The target is a DUF7344 domain-containing protein from Natronococcus.

Target sequence: MSWAKGNKSRQKIESACKLDEALTLFSNNLRRQLLESLSKNTTEKTEAVALEDIEWKTEYTESVLLELHHTHLPKLSTVGYIEWEEEAGEVRRGPNFDEIEPLTVLVDEHRDKLPGSPS

Starting binder sequence: NSEEEKKEQIEEAKEIFEDLMEVLEKAYKKYKKQGDEEMLYIIPALRKLITERFEEELKEILNQ

Here is the predicted structure of the unmutated complex.
């Protein structure tokens, strides 16, 4: 029997697709800041963060809020990296957060190792 | 837990590792074109992390 040629190929494709998806979603400054905040400021999946309480590195203008609401929060929610409670203006870790969280750790580690960076 | 089972597990781990390395290489080229300096810093670190986990997985397979 071809024991798992399809299964092995499917498992292999799924892993690479998951990494590619994570890198894609992580390649935006606002999305990186949001995911970093969830990684650092929550310890449990049920713990929510209000969007207005996030320490954004960019000025938190109406334009940024609209971009978050129309583009970034839907993208992150669709792939399961976050759970977005739009009525409450809150976000929490999604069921697939573990797939992207290591990238937040790596970014923090790299910033600490950059020449002239504070530790 | 035969030598054949270990050999199959090692080959599967190698295939997954190679596919992940290919994703990282393509991403590096993409972000270099886009000028995303932060992503260019994390991709080598991610390559190192995945390599280390792969080496640990190989050790676990060989020790089972």
């Amino acid at each position: 029997m071809s024991w798992a040629k399809g299964n092995k190929s499917r498992q292999k494709i799924e892993s690479a697709c998951k990494l590619d998806e994570a890198l894609t979603l992580f390649s935006n400054n606002l999305r990186r800041q949001l995911l970093e905040s969830l990684s650092k400021n929550t310890t449990e999946k049920t713990e929510a963060v209000a969007l207005e309480d996030i320490e954004w590195k960019t000025e938190y203008t109406e334009s940024v809020l609209l971009e978050l609401h129309h583009t970034h929060l839907p993208k992150l929610s669709t792939v399961g990296y976050i759970e977005w409670e739009e009525e409450a203006g809150e976000v929490r870790r999604g069921p697939n957060f573990d797939e992207i969280e290591p990238l937040t750790v790596l970014v923090d580690e790299h910033r600490d190792k950059l020449p002239g960076s504070p530790s | 837990n035969s030598e054949e089972e270990k050999k199959e597990q090692i080959e599967e781990a190698k295939e997954i590792f190679e596919d992940l390395m290919e994703v990282l290489e393509k991403a590096y080229k993409k972000y270099k074109k886009q000028g995303d300096e932060e992503m260019l810093y994390i991709i080598p670190a991610l390559r190192k992390l995945i390599t280390e986990r792969f080496e640990e997985e190989l050790k676990e397979i060989l020790n089972q």

All structures and effects described here are computed, and none rests on a binding measurement.

The first step changes the binder by Y41->R, and predicted binding is reduced. In the starting design, which serves as the template, Y41 on helix 2 lies against target H110. The variant cannot be placed reliably on the target, suggesting that a flexible, charged chain is a poor substitute for an aromatic ring beside this histidine.

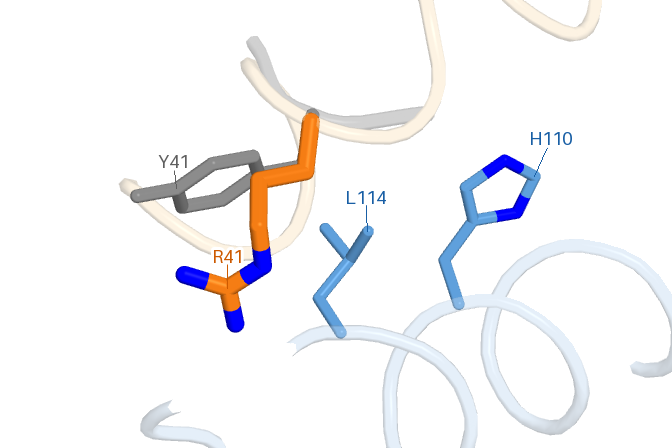
Y41->R beside target H110 and L114, with the old side chain in gray, the new one in orange and target residues in blue. Only one of the repeated predictions is pictured each time, with dashes for its possible hydrogen bonds; the description keeps to bonds found in a majority of the models.

E15->D leaves predicted binding essentially unchanged. On helix 1, E15 only grazes target K12, while the shorter aspartate packs against it. Both offer a negative charge to this lysine, which may explain their equivalence. The template is retained.

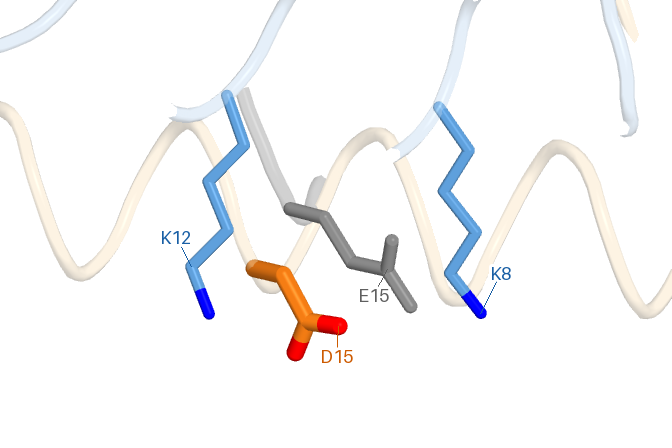
E15->D near target K8 and K12.

With D19->W/V23->I/A45->S/L49->I, predicted affinity decreases sharply, and no dependable binding mode emerges. In the template, D19 meets target K12, and V23 sits among target A16, L19 and D20. On helix 2, A45 skims target L106 and L49 has no lasting contact. Extra bulk at 19 and 23 could crowd the target helix, but the four changes cannot be separated.

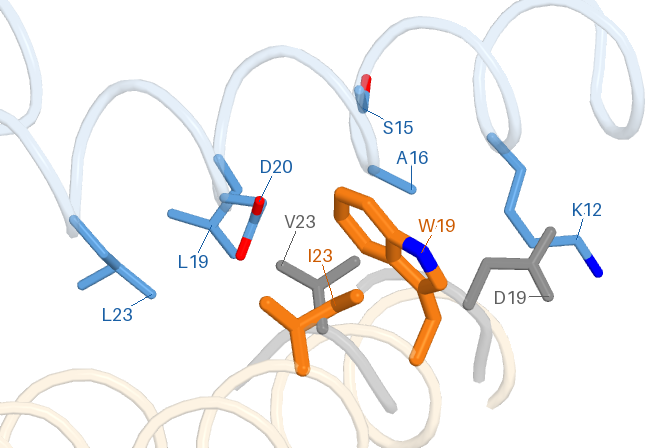
V23->I and D19->W facing target K12, A16, L19 and D20.

V23->K alone produces a large predicted loss, and the binder's placement becomes uncertain. Lysine might seem a natural partner for target D20, but the valine also contacts target A16 and L19. A long, charged side chain probably fits badly into this close, partly hydrophobic site.

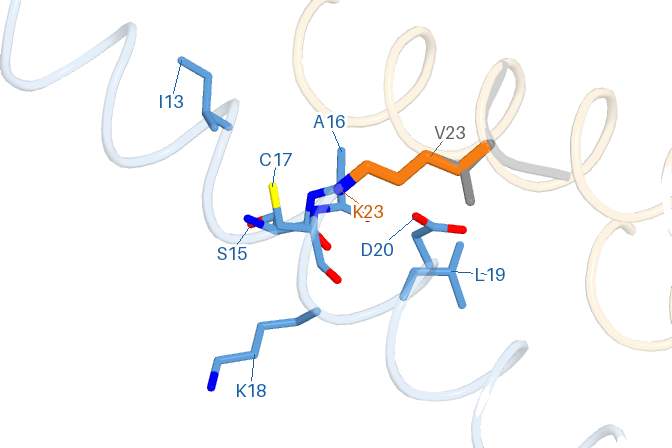
V23->K, superposed on the template's pose, near target A16, L19 and D20.

The E15->Q/E38->R/L46->Q variant underperforms by a wide margin in silico. No reliable pose is found. Template E38, on helix 2, forms salt bridges with target R32 and R111, so an arginine there would face like charges. Glutamine at 46 puts a polar group where leucine covers target L103 and L106. Either could be costly, and neutralizing the peripheral E15 is not tested separately.

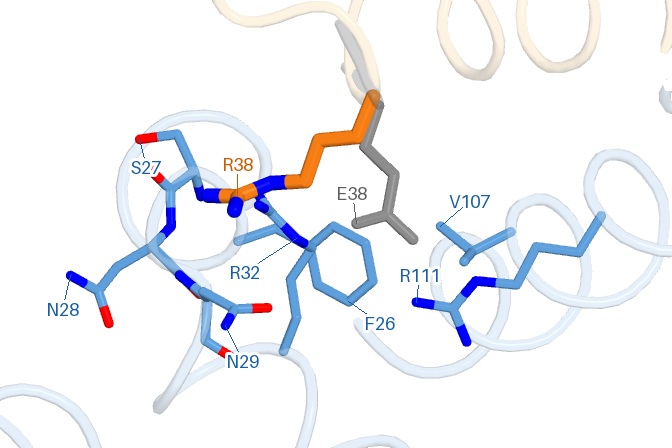
E38->R, superposed on the template's pose, near target R32, V107 and R111.

For E15->V/D19->E/Y41->F/L49->V, the predicted effect is neutral, and the template stays. V15 has no persistent contact, E19 trades packing on target K12 for light touches on target I13 and A16, and V49 just reaches target L106. F41 keeps the contact with target H110, consistent with the ring mattering more than the hydroxyl.

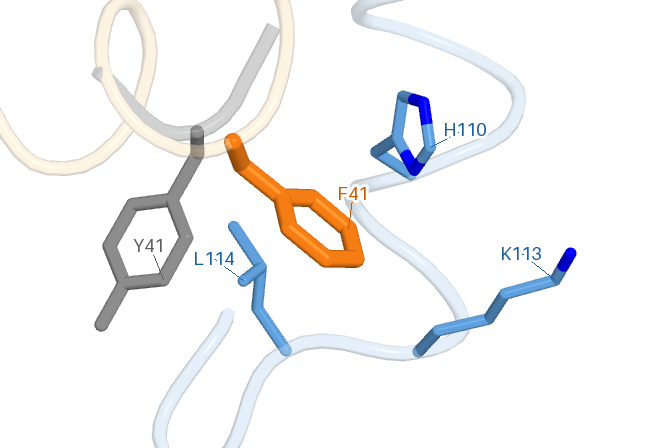
Y41->F beside target H110, K113 and L114.

E12->L/E15->D/E38->L/I42->V gives a predicted gain and becomes the template. L38 gives up the salt bridges to target R32 and R111 but packs against target R32, V107 and H110, so hydrophobic coverage may compensate for lost charge pairing. The smaller V42 only brushes target L103, L106 and V107, whereas I42 rested on target F26 and V107. On helix 1, L12 adds target A4 to the existing contact with target K8, and D15 forms a salt bridge with that lysine.

Elsewhere, binder Q9 reaches target A4, L49 packs against target L106, and E57 hydrogen-bonds to the backbone of target W3, while M39 loses target F26. No single change can be credited, although E15->D by itself was neutral.

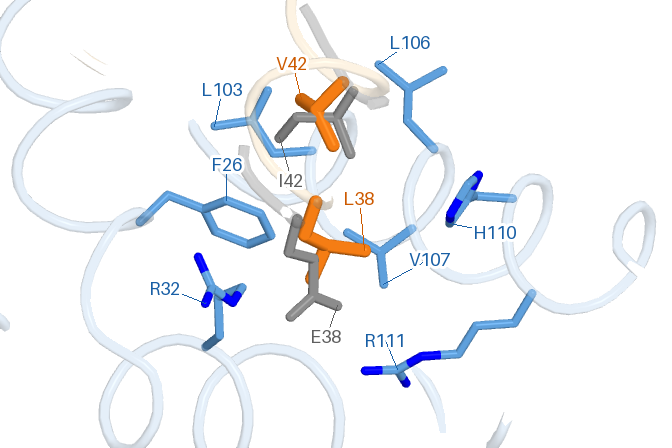
E38->L and I42->V among target F26, R32, L106, V107, H110 and R111.

After L12->V/I16->L/V42->I/I43->Y, predicted binding is greatly reduced. V12 keeps target K8 but loses A4, and position 16 moves from target W3 to K12 and S15. I42 packs more fully, against target L106, V107 and H110, while Y43 loses a faint contact with target L23. Helix 2 gains contacts with target H110 and L114 through A45 and Y41. However, binder L20, L24 and M39 release target S15, L19 and L23, respectively, and this loosening at the center may outweigh the additions.

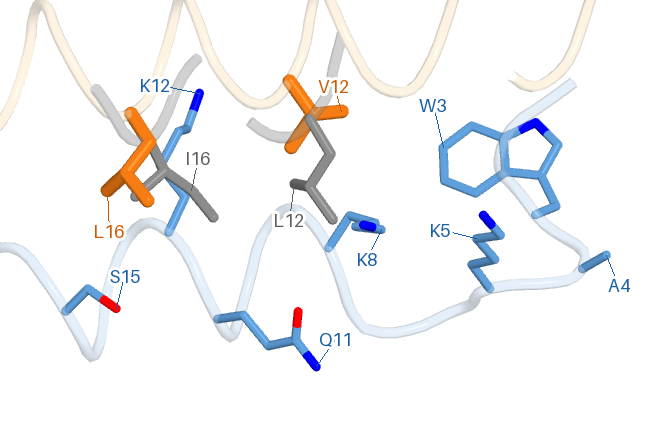
I16->L and L12->V near target W3, A4, K8, K12 and S15.

The single change A27->K increases predicted affinity and is carried forward. Alanine at this helix 1 position hardly reaches target L23. Lysine packs along target D20 and L23, forms a salt bridge with D20 and hydrogen-bonds to target T24. Unlike position 23, this site apparently has room for the long chain, whose methylenes cover hydrophobic surface while its amine finds polar partners.

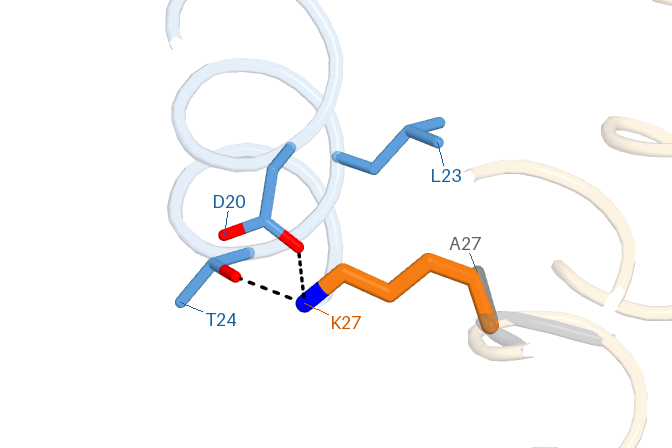
A27->K with target D20, L23 and T24.

L12->Y/F17->Y/L20->I has a strongly negative predicted effect. Y12 replaces packing on target A4, K8 and K12 with glancing contacts to target W3 and S9, and position 17 no longer holds target W3. I20 contacts target A16 instead of W3, S15 and L19. Binder Q9, R53 and E57 also detach from the target's N-terminus. Helix 1 seems less well seated, though the responsible change is not isolated.

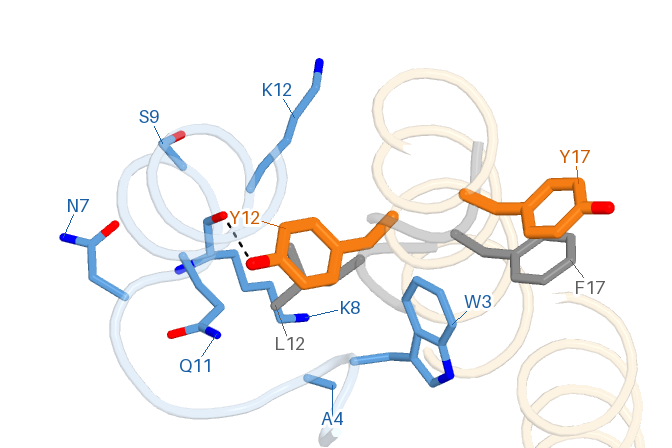
L12->Y and F17->Y near target W3, A4, K8, S9 and K12.

Q9->P/D15->P/D36->I/I50->M leads to a large predicted loss, with no trustworthy model of the complex. In the template, Q9 contacts target A4, D15 now pairs with target K12, loop residue D36 grazes target S27, and I50 rests on target W3. Proline lacks the backbone NH needed for helical hydrogen bonding, so two prolines plausibly distort helix 1, whatever the other changes contribute.

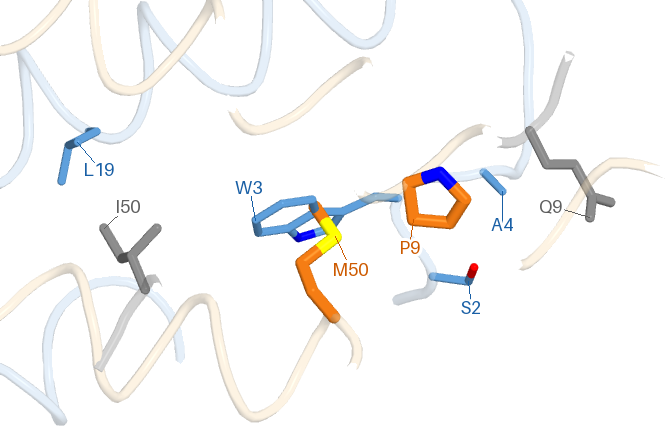
I50->M and Q9->P, superposed on the template's pose, near target W3, A4 and L19.

With I16->L/F17->H/L24->V/Y31->W, the binder again falls far short of the template in silico. The pose shifts. Position 16 keeps target K12 but loses W3 and Q11, H17 leaves target W3, and the shorter V24 scarcely reaches target L19. W31 packs against target L23 and S27 but lacks the tyrosine's hydrogen bonds to S27 and the L23 backbone. New contacts, including a salt bridge from binder D36 to target R32, apparently cannot offset the losses.

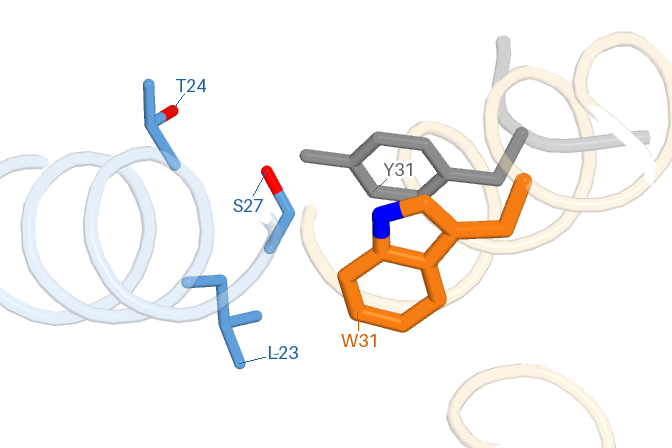
Y31->W beside target L23, T24 and S27.

Predicted binding after D19->A/K26->R/K32->A is improved, and this variant becomes the template. A19 packs against target K12, which the aspartate was by now touching only lightly. R26 forms a salt bridge with target D20 that K26 did not, while position 32 stays clear of the target. A second positive partner for D20 is a plausible, though unisolated, source of the gain. Binder Q9 loses target A4, and I16 and F17 lose target W3, suggesting that these contacts are dispensable.

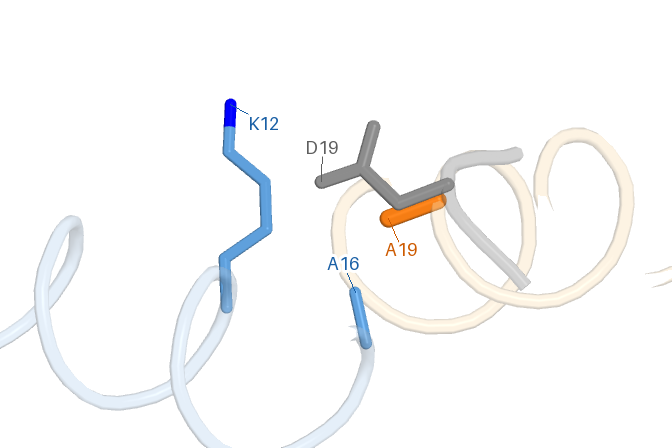
D19->A near target K12 and A16.

I43->V has no appreciable predicted effect and is not kept. Shortening this helix 2 side chain removes a marginal contact with target L23, and binder Y31 loses its hydrogen bond to target S27. Neither interaction seems essential.

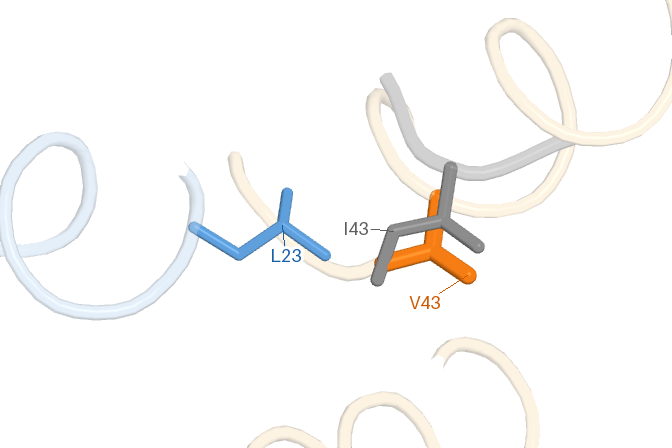
I43->V near target L23.

L58->I also performs about as well as the template in silico, and leucine stays. Neither side chain engages the target consistently at this helix 2 position, which probably explains the indifference.

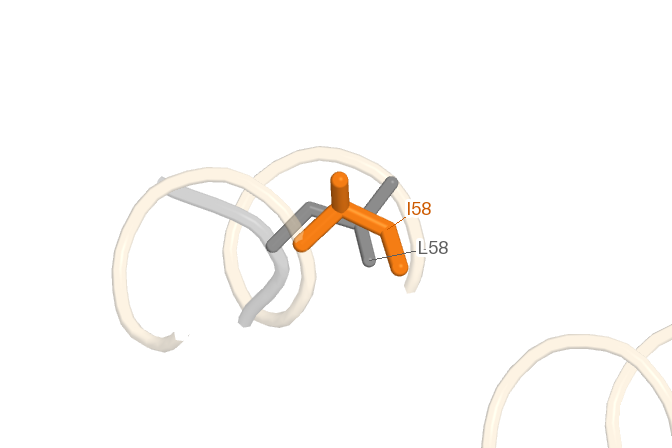
L58->I, with no target residue close enough to be shown.

For L20->F/L24->I/I43->A, predicted affinity drops steeply. The complex no longer has a well-defined pose. Template L20 and L24 both pack against target L19, and L20 also meets target S15. A bulky ring and a β-branched chain may spoil that fit, while alanine at 43 could weaken the binder's own core. Their individual contributions are unresolved.

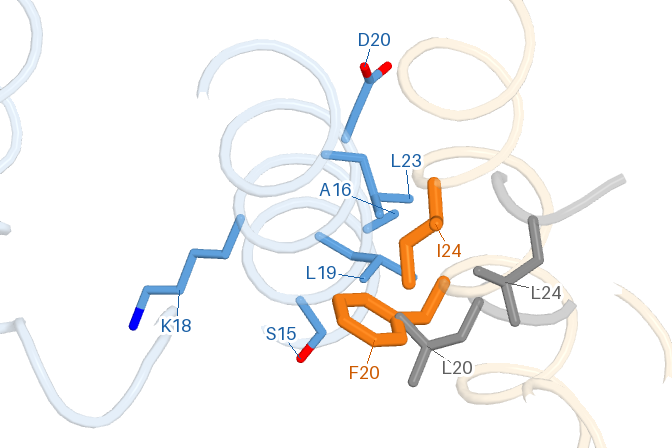
L20->F and L24->I, superposed on the template's pose, near target S15, L19 and L23.

The best design overall carries E12->L/E15->D/D19->A/K26->R/A27->K/K32->A/E38->L/I42->V. It far outperforms the starting design in silico, and its interface is predicted with confidence.

Final binder sequence: NSEEEKKEQIELAKDIFEALMEVLERKYKKYAKQGDELMLYVIPALRKLITERFEEELKEILNQ

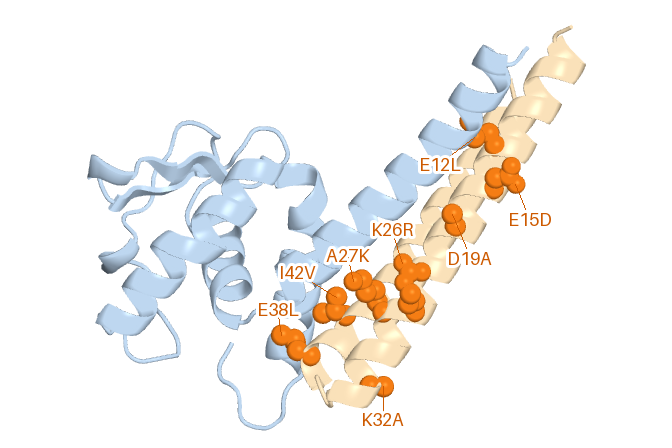
The final complex, with the target in pale blue, the binder in pale orange and side chains that differ from the start as orange spheres.

For this target, the predictions favor a hydrophobic center with polar contacts alongside it. On binder helix 1, L20, V23 and L24 surround target L19, while L12, I16 and a small A19 lie along target K8 and K12. Long basic side chains at 26 and 27 pair with target D20, with K27 the only gain traced to a single change, and Y31 hydrogen-bonds to target S27 and the L23 backbone. On helix 2, nonpolar L38, M39, A45, L46 and L49 together cover target L23, F26, L103, L106 and V107, and an aromatic ring at 41 meets target H110. Conservative changes at 15, 43 and 58 are tolerated.

The predictions disfavor lysine at 23 and arginine at 41. Evidence from combined changes also argues against reshaping the leucines at 20 and 24, placing a positive charge at 38 or a polar group at 46, and introducing proline into helix 1.